# Mutations in a minibinder against a bacterial putative gluconeogenesis factor

Target, putative gluconeogenesis factor: MHRWPPQVGGHRRGDREAAQGAGHPRRRSAQGHPPLITQTETALAPLLLDPQGPAVVAIGGGHGQAAALEAIQTYAGDITALVSVADDGGSSGRLLAGLGIPPPGDVRRCLLALTPEPSMWSELFAYRFAEGDVADHSLGNLILAALTDVFGDFATAVDSAARMLGAMGRVVPVAEKPVRLKAIVDGREVVGQLQIARSRGRITDLSIEPTDTEACQAALEAVARADQIVIGPGSLYTSVLAALKVQMLAPAVLASAAQRVFVLNLVTQDGETLGLTGADHLRALKDQCGVEGPGVVVVHDGDLAVPPGLSRVDLGPDEAAELGWRIVRADVADHDADWPAHDPVKLGTVLERLAKGME

Starting binder: DEERRRRDRREFLEFLRKRADPERFSDEVIEEAINMSDSDYKAFLRRQIEDLIDLQEEERRRGGGGGLSRRIARALMALLIGLAVAIL

Structure prediction before any mutation:
Amino acid sequence: MHRWPPQVGGHRRGDREAAQGAGHPRRRSAQGHPPLITQTETALAPLLLDPQGPAVVAIGGGHGQAAALEAIQTYAGDITALVSVADDGGSSGRLLAGLGIPPPGDVRRCLLALTPEPSMWSELFAYRFAEGDVADHSLGNLILAALTDVFGDFATAVDSAARMLGAMGRVVPVAEKPVRLKAIVDGREVVGQLQIARSRGRITDLSIEPTDTEACQAALEAVARADQIVIGPGSLYTSVLAALKVQMLAPAVLASAAQRVFVLNLVTQDGETLGLTGADHLRALKDQCGVEGPGVVVVHDGDLAVPPGLSRVDLGPDEAAELGWRIVRADVADHDADWPAHDPVKLGTVLERLAKGME
Amino acid sequence: DEERRRRDRREFLEFLRKRADPERFSDEVIEEAINMSDSDYKAFLRRQIEDLIDLQEEERRRGGGGGLSRRIARALMALLIGLAVAIL
């Protein structure tokens, strides 16, 4: 299988600034014209993926996956976001469940993360209705529902929305139909993504229903073609593991020649990972989904403001090695954020170096 | 009912004609579309969506930000919003 070769002579294509990214709209360039009109012309040129960059698959959901997608955009040549389809029938899910489609919120979030240039489309896709029968729904969710109705297929509808938005990658739901997420928490069964995320107990078993829900073929193909698979960051059980529980996806990840990277969360999450260490995260990945090393785990190194009631997630080298993972430590936190969050530029630098064999 | 359905389709397609190329939604096209079965009408709408997305991508590729690009976006937007409302 072909892997992305290292750069000869120490030269990297990603020489352009990453704070606004190579070709990104907010990046400050060196000289000549006003900073926004250089040879890269970051303010006036459309954002482009590096055509010689690696094919990268991101697995997760929520805001963590959005940050990872922004990071991956800085170096990848091809991006596929795999998104969990688990839902417990919240208010927006009930409206759309009659159409037989998964809850579109994480898909919408990933599509927007892959659309770095603000536009009329991105604003409309995020617009939320305040009143009426559609209160609490976003227009983007309704557009996804309409596209699904017209195309007869949710994954195709999402592809059309990505094209409409001018997204820099593909968003693929891991299955065509929603699944129900179930867990054993403190010895009792808890049903529903929301209920599990808020349970505040020890999750010992995670399952989906129907248990034989098959992964979308596009998801399996993306994993098979990938040079790098980035798992997390994100809600461990309700996003990352929920996606990997879909039949054949975890085996496909294991069979892939891609570099396997796990991005460890910065802090525990209230409700589902209270008290869990970094080793517990890797152990859950193996115990619940069978996904294990060899691979690389990215661990934040440096200062971190930890919210009350939460703990920093950390991992020792002996613990990681025992589970088949090699630690790469780097400052990957956004120190300006009000809540612990990964910095896309810093994370992208680490992920790029990993993809090039430089860590 | 059938009469209401035909009237709603006509109003929608005439609104889209105002926002997009008149030749796309000519009188002949509108008359044919309002009389389609539900499945044929969906296929017709799918083709319009695909065509408009293709045109928008072509305009992006050309670096377009002019009047044609905005008209394409408005037509696609009106079509998608109208479909979303109809689902309700």

All structures and binding effects described here were predicted by computation, and none was measured.

## Helices 3 and 4

Trial 1 introduced Leu45Trp + Ile53Ala + Ile81Arg into the starting binder. Leu45 had grazed target Val150, Ile53 had rested against target Ser160 and Arg163, and Ile81 had no stable partner. In this binder, the mutations greatly reduced predicted binding. No reliable complex was obtained, so new contacts could not be assigned. Shortening Ile53 may have removed useful packing, but its effect was not isolated.

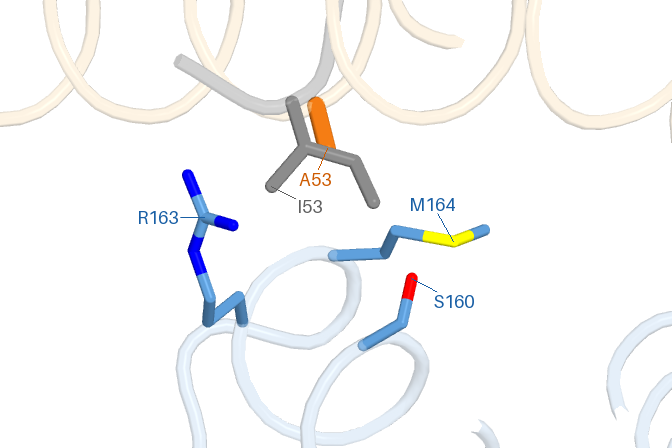
Ile53Ala near target Ser160, Arg163 and Met164, with the old side chain gray, the new one orange and target residues blue. Each close-up shows one of several predicted models, with close polar atoms joined by dashes; the discussion ignores those that don't recur across predictions.

Trial 2 tested Arg9Gln + Ile87Leu. Arg9 made no lasting target contact, while Ile87, in helix 4, lay against target Ala145 and Ala146. Binding was modelled for the pair, which helped it, and the variant became the parent. Leu87 kept both alanines and also reached target Leu99, whereas Gln9 stayed off the interface. Leucine branches farther from the backbone than isoleucine and may have fitted this nonpolar patch better, although it was not tested alone.

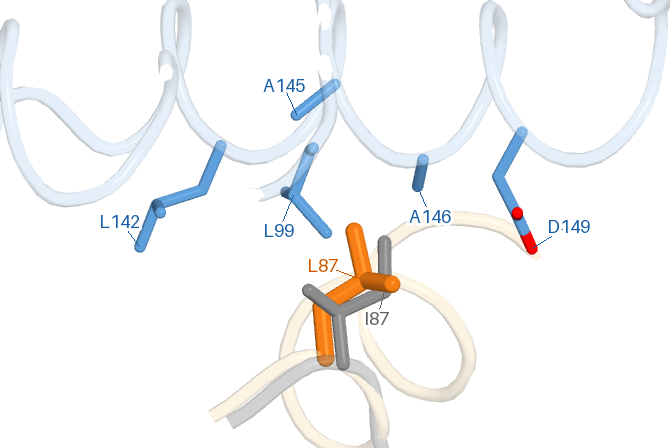
Ile87Leu beside target Leu99, Ala145 and Ala146.

Trial 3 combined Arg60Tyr + Ala84Leu. Arg60 had hydrogen-bonded to the backbone of target Arg163 and Met164, and Ala84 had touched target Leu142. What the mutations did was sharply reduce predicted binding. Tyr60 lost those bonds and met target Leu44 instead. Leu84 still contacted Leu142 and binder Leu83 gained target Val150, but binder Leu88 left target Val134 and Leu142. Tyrosine cannot reproduce arginine's array of hydrogen-bond donors, and the larger residue 84 may have displaced the binder's tail.

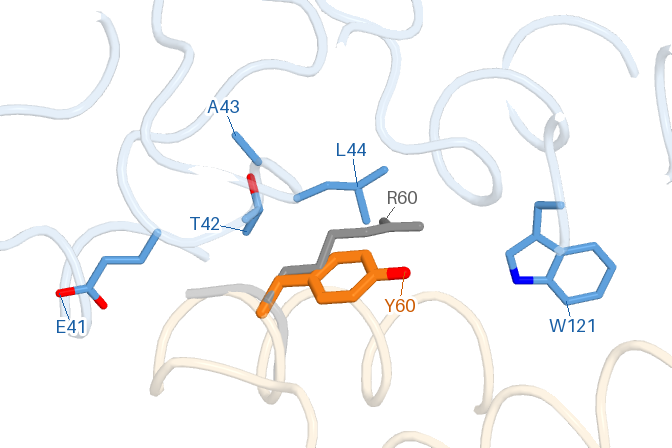
Arg60Tyr near target Leu44 and Trp121, with the old binder superposed on the new pose.

Trial 4 made Ile53Leu + Gln56Glu + Met77Ile. In the parent, Ile53 contacted target Ser160, Arg163 and Met164, Gln56 hydrogen-bonded to target Trp121 and the Met164 backbone, and Met77 nestled against target Met120, Trp121 and Leu124. For this variant, the predicted strength of binding shrank greatly. The model found no dependable pose. Glutamate lacks glutamine's amide donor, and the other mutations reshaped nonpolar contacts, so any of the three could have contributed.

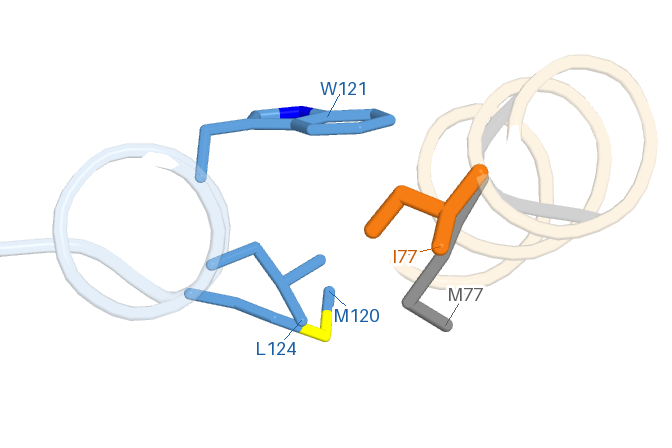
Met77Ile beside target Met120, Trp121 and Leu124, with the variant superposed on the earlier design's pose.

## The edges of helix 4 and the preceding loop

Trial 5 tested Ala73Met + Leu83Glu. Ala73 had only brushed target Met120 and Trp121, as Leu83 had target Ala146 and Val150. In this binder, the pair reduced predicted binding. Both new residues packed more fully against those partners, but Glu83 lay close to target Asp149. Binder Ile49 also traded target Leu147 for Val150, and binder Leu88 lost target Leu142. Repulsion between the acidic side chains plausibly outweighed the added packing.

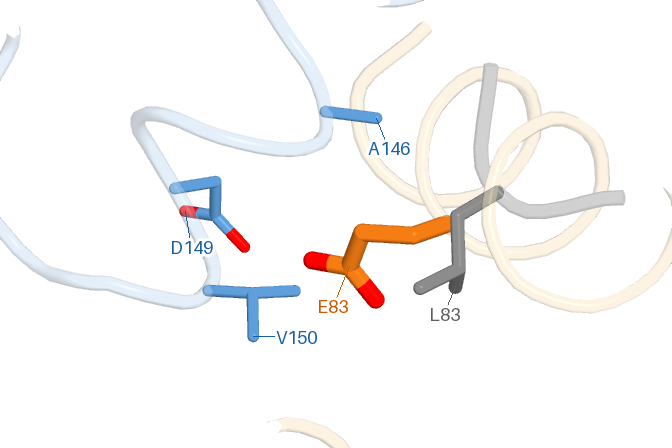
Leu83Glu near target Ala146, Asp149 and Val150.

Trial 6 introduced Gly64Ser + Gly65Thr + Ala86Gln, at two loop positions and one in helix 4, none in steady contact with the target. Binding was computed for the combination, which helped it, and this variant became the parent. The new residues also stayed off the target, although binder Arg60 gained a contact with target Gly166. Replacing flexible glycines may have restrained the loop, but the contacts offered little explanation.

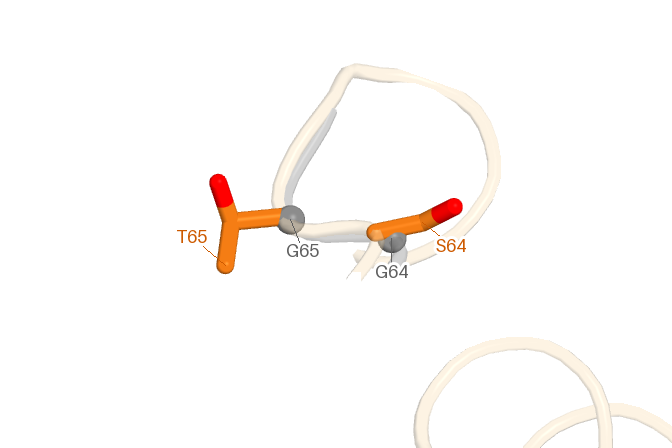
Gly64Ser and Gly65Thr, with no target residue close enough to be drawn.

## Position 46 and accompanying mutations

Trial 7 combined Arg46His + Gly67Pro + Ala73Leu. Arg46 had hydrogen-bonded to the backbone of target Val150 and lain against Val150 and Phe151. Gly67 had no regular partner, and Ala73 skimmed target Trp121. What the mutations did was leave predicted binding about as it was, and the parent was retained. His46 kept only Phe151, Leu73 packed against Trp121, Pro67 stayed clear, and binder Arg60 lost target Gly166. Binder Glu50 left Phe151 for a hydrogen bond with target Ser160 and a salt bridge with target Arg163, which may have offset the losses.

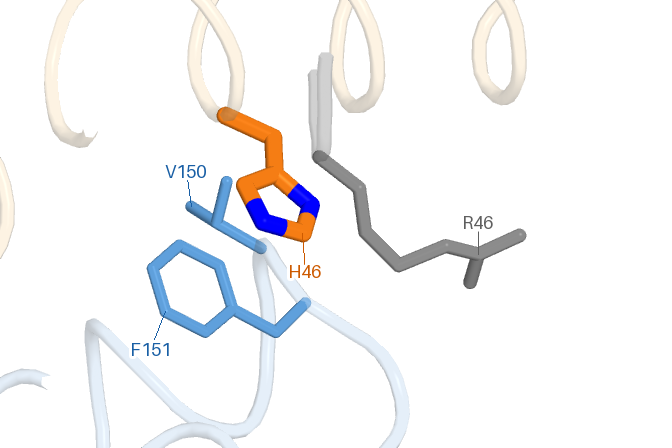
Arg46His beside target Val150 and Phe151.

Trial 8 made Arg46Lys + Glu50Arg + Ile53Ser. Arg46 had engaged target Val150 and Phe151, Glu50 had touched Phe151, and Ile53 had covered target Ser160, Arg163 and Met164. For this variant, the predicted strength of binding fell steeply. The pose shifted, with Lys46 forming a salt bridge to target Asp149 and Arg50 taking over the bond to the Val150 backbone. Ser53 made only glancing contacts, binder Ile49 exchanged target Leu147 and Phe151 for Val150, and binder Asp54 lost its salt bridge with Arg163. The new polar contacts apparently could not compensate for this disruption along helix 3.

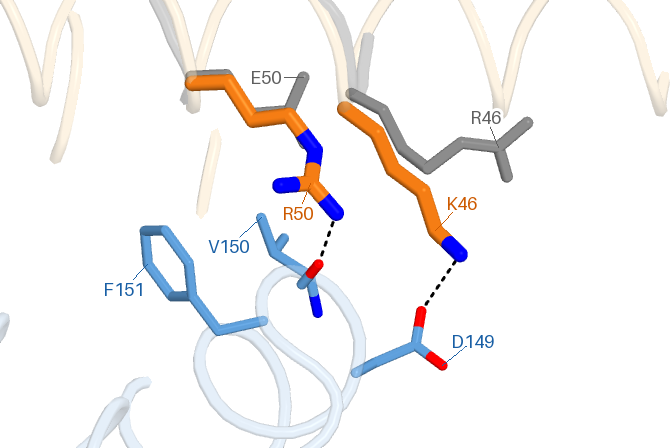
Arg46Lys and Glu50Arg near target Asp149, Val150 and Phe151, with the old binder superposed on the new pose.

Trial 9 paired Arg46Lys + Leu76Ile, changing the binder's contact with target Val150 and Phe151 and its contact with target Trp121 and Met164, respectively. In this binder, the pair strongly reduced predicted binding. Lys46 retained only Phe151, while Ile76 kept both partners. Losing Val150 without the compensating Glu50 bonds of trial 7 may have mattered, as may isoleucine's poorer fit in a helix.

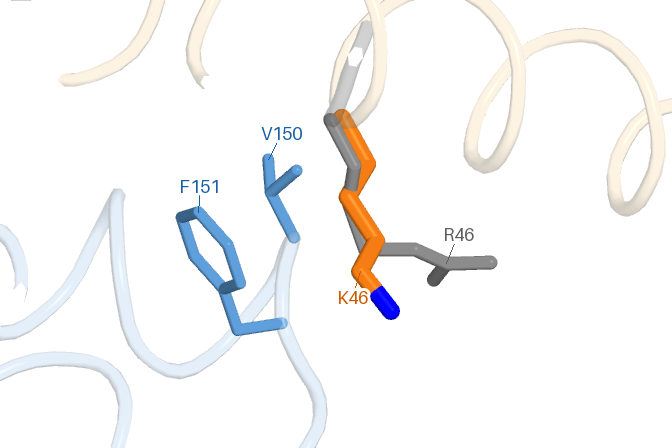
Arg46Lys beside target Val150 and Phe151.

Trial 10 tested Ser26Pro + Arg46His. Ser26 sat in a binder loop without lasting target contact, and Arg46 again started against target Val150 and Phe151. Binding was modelled for the pair, which hurt it badly. No trustworthy pose emerged. Because His46 had been tolerated in trial 7, proline was the likelier cause, perhaps by distorting the loop.

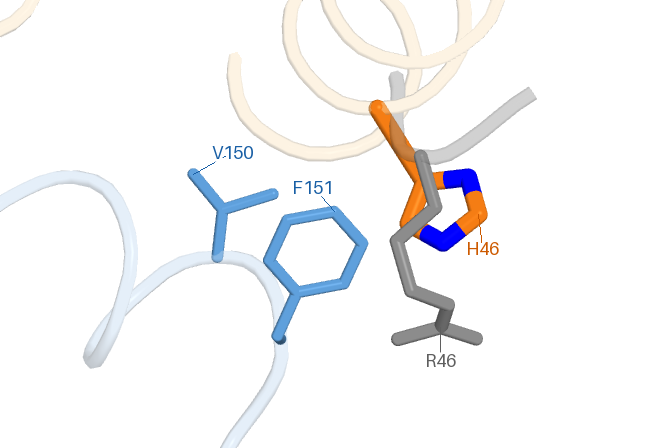
Arg46His near target Val150 and Phe151.

Trial 11 combined Ser26Pro + Ala73Leu, replacing the same noncontacting serine and the alanine that skimmed target Trp121. What the mutations did was greatly reduce predicted binding. Pro26 remained off the target and Leu73 reached target Met120 and Trp121, but binder Leu76 lost target Met164 and binder Leu80 lost Trp121. Leu73 had also been tolerated in trial 7, so an indirect effect of proline on the fold again seemed plausible.

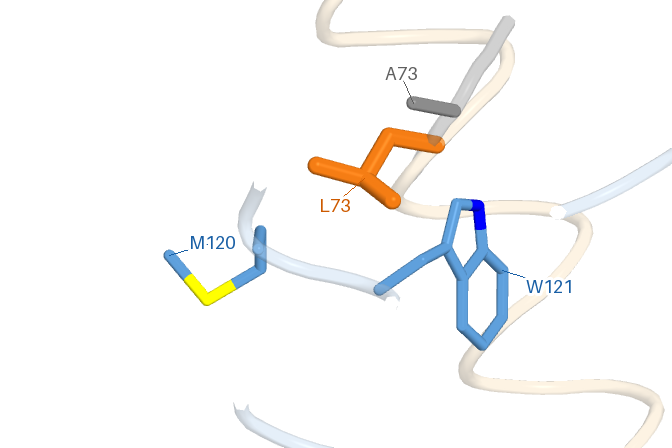
Ala73Leu beside target Met120 and Trp121.

Trial 12 introduced Asp8Glu + Arg46His. Asp8 had no steady target partner, whereas Arg46 held target Val150 and Phe151. For this variant, the predicted strength of binding persisted, and the parent was kept. Glu8 stayed off the interface, His46 touched only Phe151, and binder Glu50 again switched from Phe151 to target Ser160 and Arg163. This supported the idea of compensation by Glu50 and further implicated proline in trial 10.

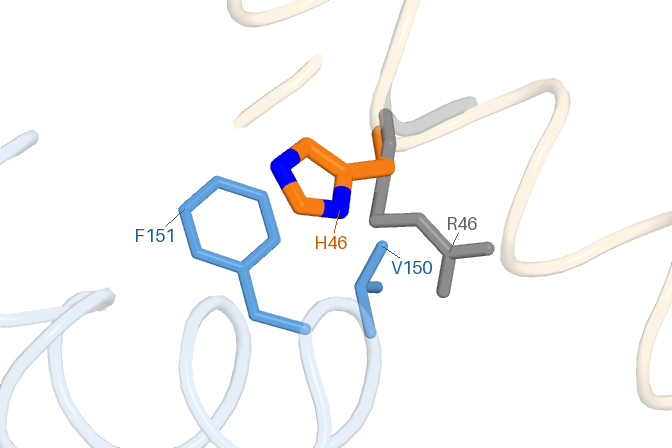
Arg46His alongside target Val150 and Phe151.

## The C-terminal end of helix 4

Trial 13 made Glu32Ala + Leu83Ile + Leu87Ala. Glu32 had no consistent target contact, Leu83 lightly touched target Ala146 and Val150, and Leu87 lay against target Leu99, Ala145 and Ala146. In this binder, the mutations reduced predicted binding. Ile83 packed more fully, but neither Ala32 nor Ala87 engaged the target. The pose shifted, and despite new contacts elsewhere, binder Leu80 lost target Trp121 and Ile143, and binder Ile49 lost target Leu147. Removing the bulk at position 87 probably loosened helix 4, consistent with trial 2.

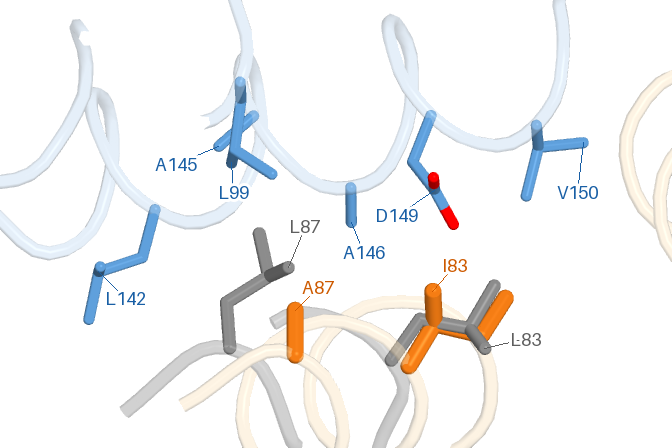
Leu87Ala and Leu83Ile near target Leu99, Ala145, Ala146 and Val150.

## Overall design and target preferences

The best design came from trial 6 and carried Arg9Gln + Gly64Ser + Gly65Thr + Ala86Gln + Ile87Leu. It was predicted to bind better than the starting binder, with a confidently modelled interface.

Its sequence: DEERRRRDQREFLEFLRKRADPERFSDEVIEEAINMSDSDYKAFLRRQIEDLIDLQEEERRRGSTGGLSRRIARALMALLIGLAVQLL

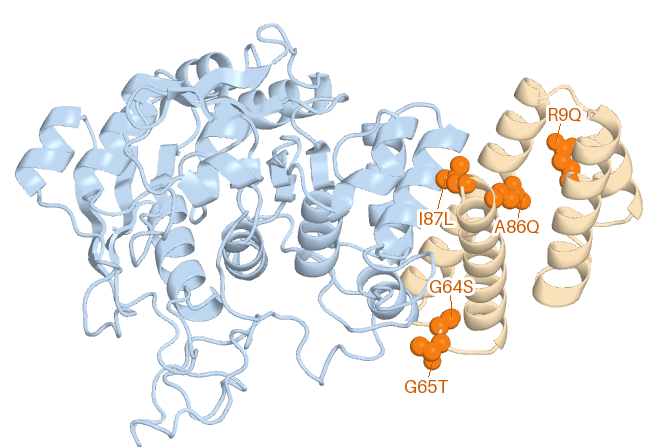
The whole final complex, with the target pale blue, the binder pale orange and side chains that differ from the start as orange spheres.

The predictions favored a nonpolar face on helix 4. Binder Leu76, Met77 and Leu80 surrounded target Trp121, a small Ala84 and the terminal Leu88 met target Leu142, and Leu87 reached target Leu99, Ala145 and Ala146.

On helix 3, they favored nonpolar Ile49 against target Leu147 and Phe151, and Ile53 against target Ser160, Arg163 and Met164. Polar residues complemented this packing: binder Lys42 paired with target Asp149, binder Asp54 and Glu57 paired with target Arg163, and binder Gln56 and Arg60 supplied hydrogen bonds to the target backbone. Position 46 accepted arginine or histidine.

The predictions argued against proline at 26, lysine at 46, replacement of Ile53 or Arg60, an acid at 83 near target Asp149, added bulk at 84 and truncation at 87. Every trial combined mutations, so these preferences for individual positions remained inferences.